# Nanobody variants against a bacterial WYL domain-containing protein

Target, a bacterial WYL domain-containing protein: MANHYEIFISAIHGMKQVKITFDSKEKGIIERICIPFDFGQSRRYKDGLDRFHFYDLDSPDGKHNLSILPEQLHGLEIIEIPFEPKDYVNWTPNWIVVRDWGLYS

Starting nanobody, numbered sequentially along its chain: EVQLVESGGGLVQPGGSLTLSCAASGFTSSIRQAAWYRQAPGKKRELVAFIFSSGLTVFMDSVKGRFTISRDNAKNSVYLQMNSLRAEDTAVYYCAASVRGATGASWGQGTLVTVSS

In silico complex, binder last:
């Protein structure tokens, strides 16, 4: 079985949605359908730790950015539903995980 | 300005081996994560191998067990070892990397690998 890092990279390269299962400290174990964005240090968190960064399609409160420490991530599955980067990337990206997303690389 | 320079491409017989190198020039920042991509004529460019800053590696299925990727932080270089080469591995191979302090990923100009009798 592929590990979470392999699945995450495959989803980014394949431009596929993912289902994640993770430990939300506030809500316990929850699932979300997401766009995989990046893996690395967050500007938001000052602890220097690497996180998986997602766009949360299921966000109940409209806050789409979701950043998960590897130990919080319990499951990661590719959903064979594609996405287009142009629909979600509305800035000039500075990705840590290299990718070929055309104009949005 | 960080620039990536690939080398090591060439003509090789099926079953042979090649090592591709990718060196960051212009310095200063270390390579964080790196990848090799390839593009065969008339095909989309595809990921071949990826290496995280931690050293974890990811490969496309068709090259698993035949290719390895490694990094030498002291030389700011990334390598792709290609073994048991097949005709379908013929492509231009591109190095891509993210480096500390640079905007976005840097890409090399590519090195041609031809696997032919």
């Amino acid at each position: 079985m592929a590990n979470h890092y392999e699945i995450f990279i495959s989803a980014i390269h394949g431009m596929k949605q993912v289902k994640i299962t993770f430990d939300s400290k506030e809500k316990g174990i929850i699932e979300r359908i997401c766009i995989p964005f990046d893996f690395g240090q967050s500007r938001r968190y000052k602890d220097g730790l690497d996180r998986f960064h997602f766009y949360d399609l299921d966000s109940p409160d409209g806050k789409h950015n979701l950043s998960i420490l590897p130990e919080q991530l319990h499951g990661l599955e590719i959903i064979e539903i594609p996405f287009e980067p142009k629909d979600y990337v509305n800035w000039t990206p500075n990705w840590i995980v290299v990718r070929d997303w055309g104009l949005y690389s | 300005e960080v620039q990536l320079v690939e080398s090591g491409g060439g003509l090789v017989q099926p079953g042979g081996s090649l090592t591709l190198s990718c060196a960051a020039s212009g310095f200063t920042s270390s390579i964080r994560q790196a990848a090799w991509y390839r593009q065969a004529p008339g095909k989309k460019r595809e990921l071949v191998a990826f290496i995280f800053s931690s050293g974890l590696t990811v490969f496309m299925d068709s090259v698993k067990g035949r290719f390895t990727i490694s990094r030498d932080n002291a030389k700011n270089s990334v390598y792709l070892q290609m073994n048991s080469l097949r005709a379908e591995d013929t492509a231009v191979y591109y190095c891509a990397a993210s480096v500390r302090g640079a905007t976005g990923a840097s890409w090399g100009q590519g090195t041609l690998v031809t696997v032919s009798s």

All structures and binding effects here are computed rather than measured.

1. If we swap in p.Gln33Gly + p.Ser54Lys, does the binder hold the target any differently? Yes, it is predicted to hold on far better. In CDR1, glycine gives up glutamine's packing against target Ile96 and Val97 and its hydrogen bond to the Val97 backbone. In CDR2, lysine replaces an unengaged serine and forms a salt bridge with target Asp50. Binder Arg32, Ser98 and Ala102 also gain hydrogen bonds along target Asn94 and Trp95, perhaps because glycine lets the loops settle differently. Neither mutation can be credited alone, and both enter the parent sequence.

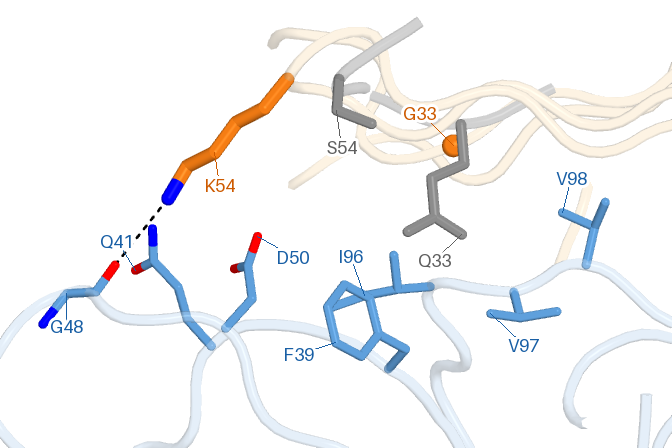
Close-up of p.Gln33Gly + p.Ser54Lys, with old side chains gray, new ones orange, and target residues, including Asp50, Ile96 and Val97, blue. Only one of the repeated predictions is pictured each time, with dashes for its possible hydrogen bonds; some don't hold up in repeat predictions, and the text doesn't count them.

2. Is p.Arg32Gly + p.Thr103Ile likely to harm binding? Yes, the predicted harm is large. Binder Arg32 hydrogen-bonds to target Asn94 and Trp95 and rests against Ile96. Glycine does none of this, and binder Ser98 and Ala102 lose bonds to the same loop. Binder position 103 only grazes the target either way, so the missing arginine is the likelier cause.

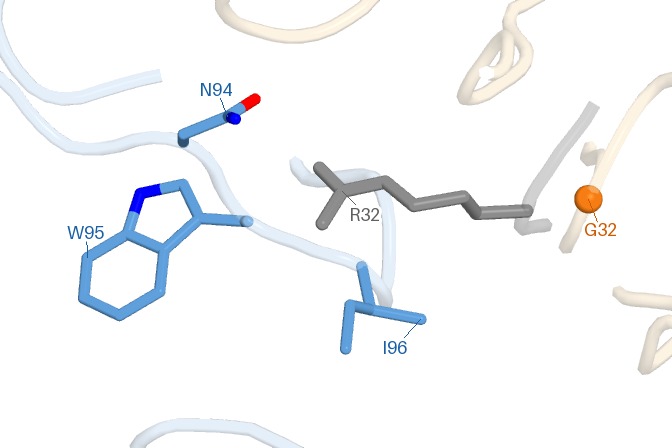
The p.Arg32Gly site with target Asn94, Trp95 and Ile96.

3. Is binding preserved, improved or reduced following p.Arg32His? Reduced, by prediction. Histidine still lies against target Ile96 but makes none of arginine's hydrogen bonds to Asn94 and Trp95. Its shorter side chain probably cannot reach them, and the parent sequence keeps arginine.

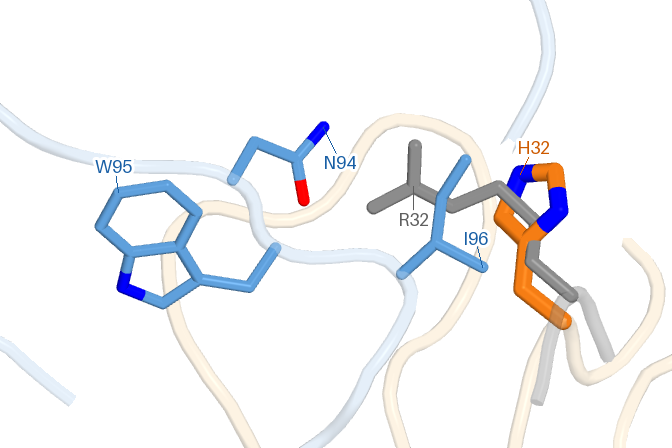
The p.Arg32His site with target Asn94, Trp95 and Ile96.

4. Is p.Leu56Met bad news for binding? No, good news: predicted binding rises. In CDR2, leucine touches target Tyr5, while methionine reaches Phe39 as well, although binder Ala96 loses contact with target Val98. A flexible, nonpolar chain plausibly fits well against these aromatic rings. This variant becomes the parent sequence.

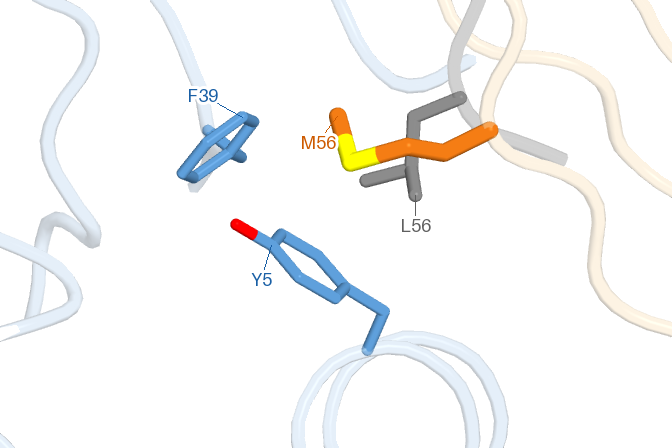
The p.Leu56Met site with target Tyr5 and Phe39.

5. True or false: compared with the parent sequence, p.Lys54Ser + p.Val58Leu changes binding very little? False; modelled binding deteriorates sharply. Serine forfeits the salt bridge to target Asp50. Leucine meets the same target helix residues as valine, Tyr5, Glu6 and Ile9, but binder Phe50 and Phe52 lose some packing, and binder Asp61 approaches the similarly negative target Glu6. Lost charge pairing and added bulk may both contribute.

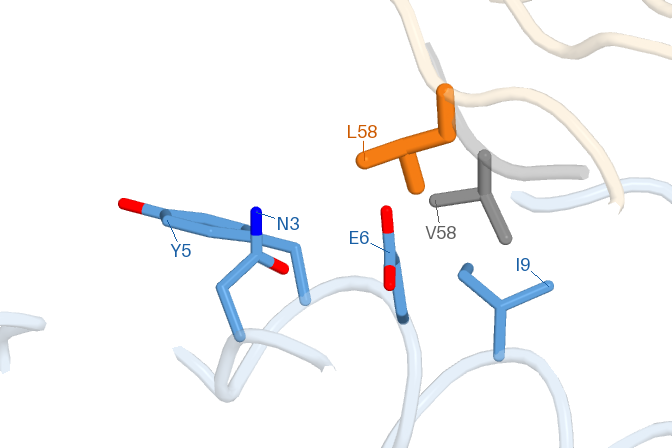
The p.Val58Leu site with target Tyr5, Glu6 and Ile9.

6. Would p.Ala34Thr + p.Met56Leu bind better or worse than the parent sequence? Better, by prediction, and both mutations carry forward. The restored leucine now touches target Tyr5 and Phe39, as methionine does. Position 34 in CDR1 makes no lasting target contact with either side chain. Yet binder Ala35 and Tyr37 gain packing against target Val98, and binder Phe52 against target Ile96, while some contact with the target helix is lost. Only Thr34 separates this design from variant 1, which it outranks, so threonine appears to help indirectly, perhaps by repositioning its neighbours.

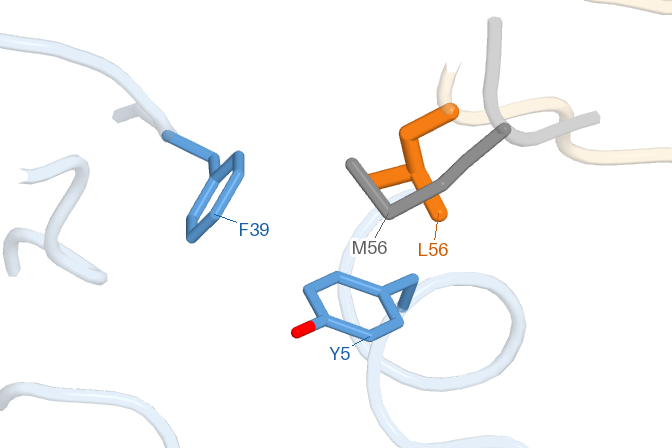
The p.Met56Leu site with target Tyr5 and Phe39.

7. If we introduce p.Phe50Met + p.Ser98Met, does the binder's hold change? Yes, it is predicted to weaken greatly, and no reliable bound arrangement emerges. In the parent sequence, Phe50 covers target Val97 and Val98, while Ser98 in CDR3 hydrogen-bonds to the backbone of target Trp95 and Ile96. Methionine offers neither a broad ring nor a small hydroxyl, so either mutation could be responsible.

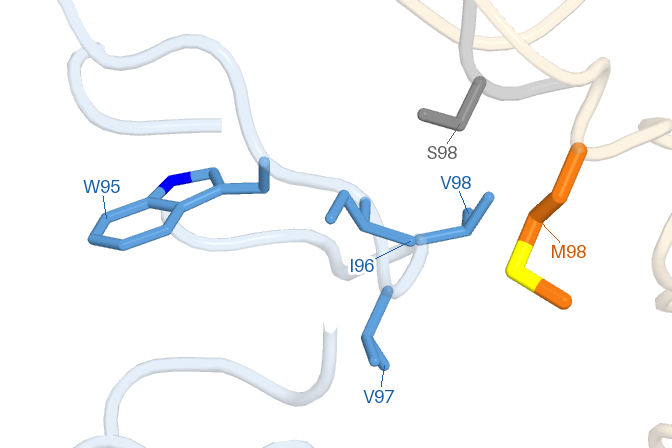
The p.Ser98Met site with target Trp95, Ile96, Val97 and Val98.

8. Should we expect p.Arg32Leu to harm binding? Yes, the computed loss is large. Leucine preserves contact with target Ile96, but its side chain cannot hydrogen-bond to the Asn94 and Trp95 backbone. Binder Ala35, Lys54 and Phe59 lose contacts too, and binder Asp61 again nears target Glu6. Nonpolar packing alone seems insufficient here.

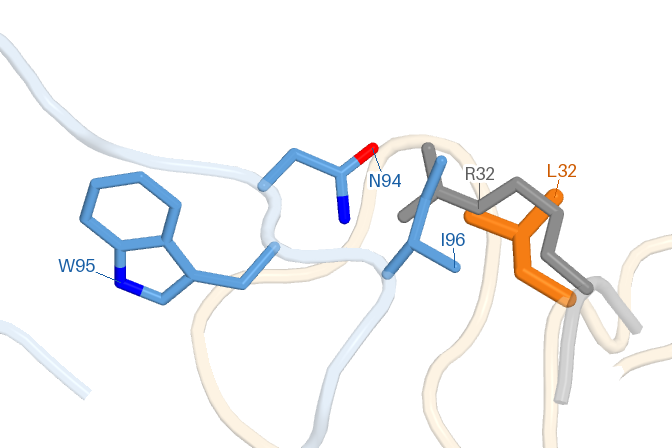
The p.Arg32Leu site with target Asn94, Trp95 and Ile96.

9. Does p.Arg32Lys + p.Phe52Trp preserve, improve or reduce binding? It greatly reduces predicted binding. Lysine keeps the positive charge and still engages target Asn94 and Ile96, but both this position and binder Ser98 lose their bonds to target Trp95. Tryptophan adds a hydrogen bond to the backbone of target Phe39 while giving up contact with Ile96. Lysine may be a poor substitute for arginine's forked set of hydrogen-bond donors, or the larger ring may fit badly; this pairing cannot tell us which.

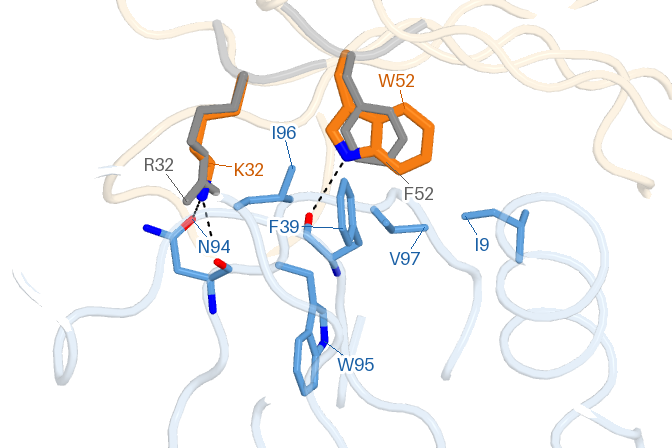
The p.Arg32Lys + p.Phe52Trp sites with target Ile9, Phe39 and Asn94 through Val97.

10. Does p.Lys54Ser + p.Leu56Ile spell trouble? Yes, predicted binding suffers. Isoleucine retains leucine's contacts with target Tyr5 and Phe39. Serine, however, loses both the salt bridge to target Asp50 and a hydrogen bond to the Gly48 backbone, making it the stronger suspect. The backbone bond from binder Phe59 to target Glu6 also disappears.

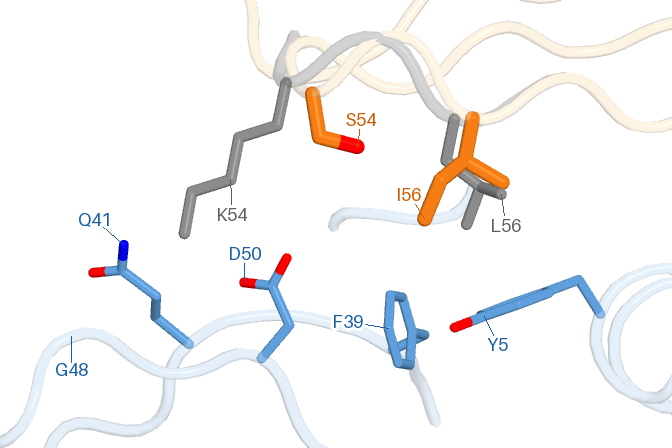
The p.Lys54Ser + p.Leu56Ile sites with target Tyr5, Phe39, Gly48 and Asp50.

11. True or false: p.Leu56Lys makes little difference to binding? False; predicted binding falls steeply, and the binder cannot be placed with confidence. Leucine sits against target Tyr5 and Phe39. A charged amine would probably have to shed water to occupy that aromatic patch, at a cost the rings do not repay.

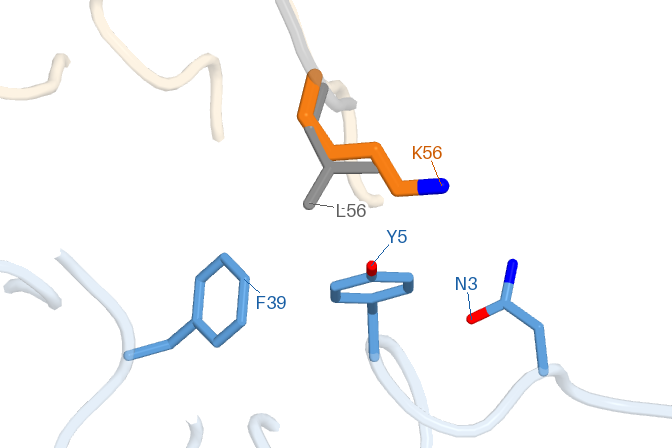
The p.Leu56Lys site with target Asn3, Tyr5 and Phe39.

12. Would p.Leu56Met + p.Gly101Leu bind better or worse than the parent sequence? Worse, by prediction. Methionine still meets target Tyr5 and Phe39, and position 101 in CDR3 keeps its backbone bond to target Asn94, so the contacts do not explain the decline. Since methionine helps in variant 4, losing glycine's flexibility may be the cost, though methionine could behave differently now that binder Thr34 is present.

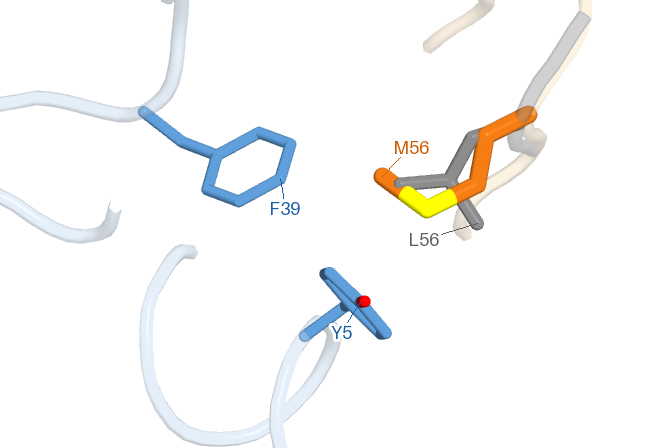
The p.Leu56Met site with target Tyr5 and Phe39.

13. With p.Lys54Asp + p.Ser98Phe swapped in, does the binder hold on any differently? Yes, its predicted hold is far weaker, with no trustworthy model of the complex. Aspartate would face target Asp50 with a like charge where lysine forms a salt bridge. Phenylalanine would remove serine's hydroxyl and might crowd the backbone of target Trp95 and Ile96. Either could account for the loss.

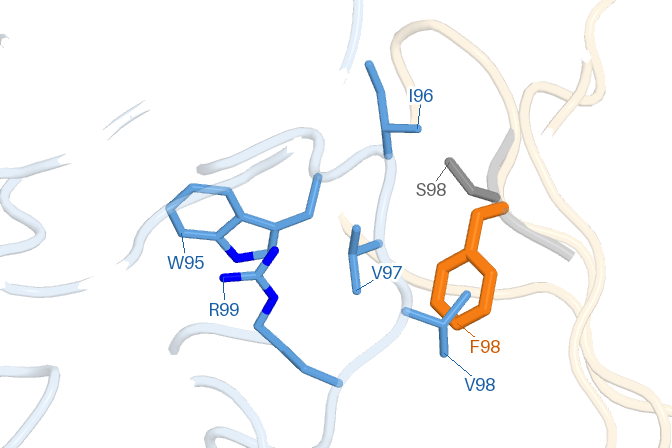
The p.Ser98Phe site, laid onto the parent sequence's pose, with target Trp95 through Arg99.

14. Is p.Arg32Ile likely to be harmful? Yes, it is predicted to be severely so, and the binder's placement becomes uncertain. Short, branched isoleucine has no side-chain donors to replace arginine's bonds to the backbone of target Asn94 and Trp95. Together with histidine and leucine, it suggests that this position needs both reach and hydrogen bonding.

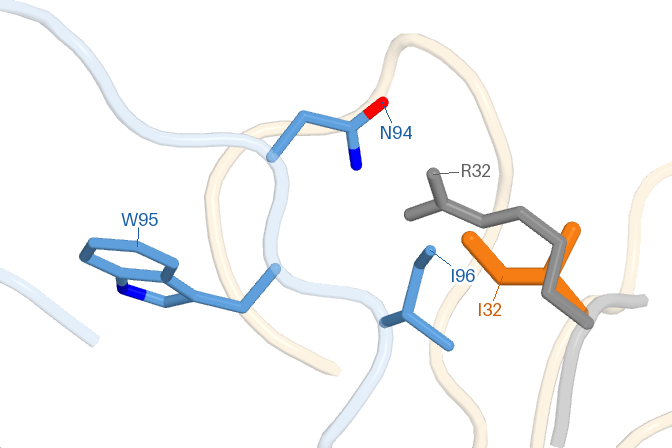
The p.Arg32Ile site with target Asn94, Trp95 and Ile96.

15. Following p.Lys54Ser + p.Gly101Asn, is binding preserved, improved or reduced? Modelled binding is reduced. Asparagine maintains glycine's backbone bond to target Asn94, whereas serine again abandons target Gly48 and Asp50. Every variant that removes binder Lys54 fares worse, which points to that lysine's value, although each carries a second mutation.

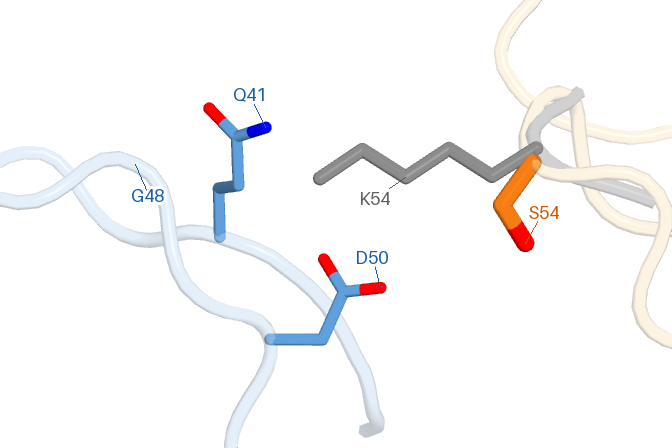
The p.Lys54Ser site with target Gln41, Gly48 and Asp50.

16. Is p.Ala97Pro bad news for binding? Yes, predicted binding suffers badly, and no dependable bound structure is found. Binder Ala97 only brushes target Val98, so lost contact explains little. Proline restricts the backbone and removes its amide hydrogen, which may distort the base of CDR3 and displace the binder's neighbouring Ser98.

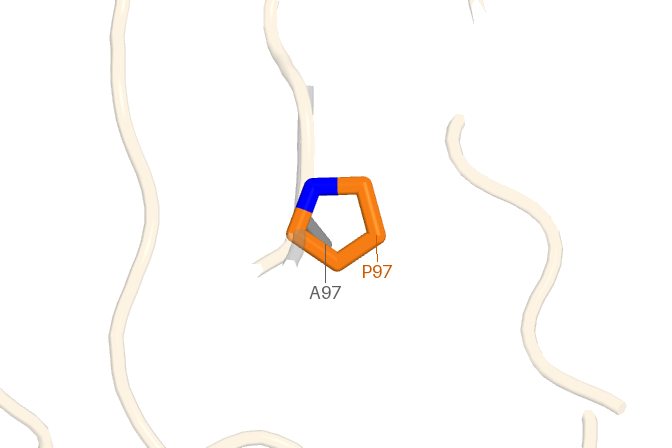
The p.Ala97Pro site, with no target residue near enough to draw.

The best design overall is variant 6, which carries p.Gln33Gly + p.Ala34Thr + p.Ser54Lys relative to the start. It is predicted to bind far better than the starting nanobody, through a confidently modelled interface.

Its sequence: EVQLVESGGGLVQPGGSLTLSCAASGFTSSIRGTAWYRQAPGKKRELVAFIFSKGLTVFMDSVKGRFTISRDNAKNSVYLQMNSLRAEDTAVYYCAASVRGATGASWGQGTLVTVSS

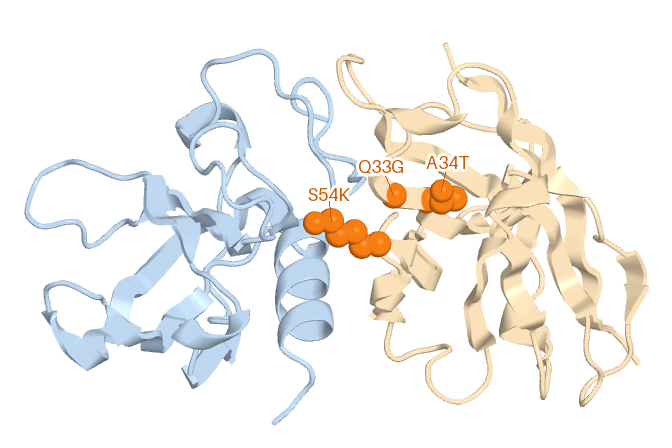
The whole final complex, with the target pale blue, the binder pale orange, and side chains that differ from the start as orange spheres.

So what does this target want from a binder? Along the target loop from Asn94 to Ile96, the predictions favor hydrogen bonds from a long arginine at binder position 32, a small serine at 98, and the CDR3 backbone at 99, 101 and 102. They also favor Gly33 and Thr34 in CDR1, probably for indirect reasons, though glycine is tested only alongside Lys54.

Against the target's nonpolar surface, the favored design places binder Phe50 and Phe52 over target Ile9, Phe39 and Ile96 through Val98. Leucine or methionine at binder position 56 suits target Tyr5 and Phe39, binder Val58 lies along the helix, and framework Tyr37 and Leu47 meet target His13. Complementary charges complete the interface, with binder Lys54 facing target Asp50 and binder Lys64 facing target Glu6.

In the binder, the predictions argue most directly against replacing Arg32, putting lysine at 56 or putting proline at 97. On the weaker evidence of paired mutations, they also discourage losing the positive charge at 54, adding bulk at 58, 98 or 101, and replacing Phe50 or Phe52.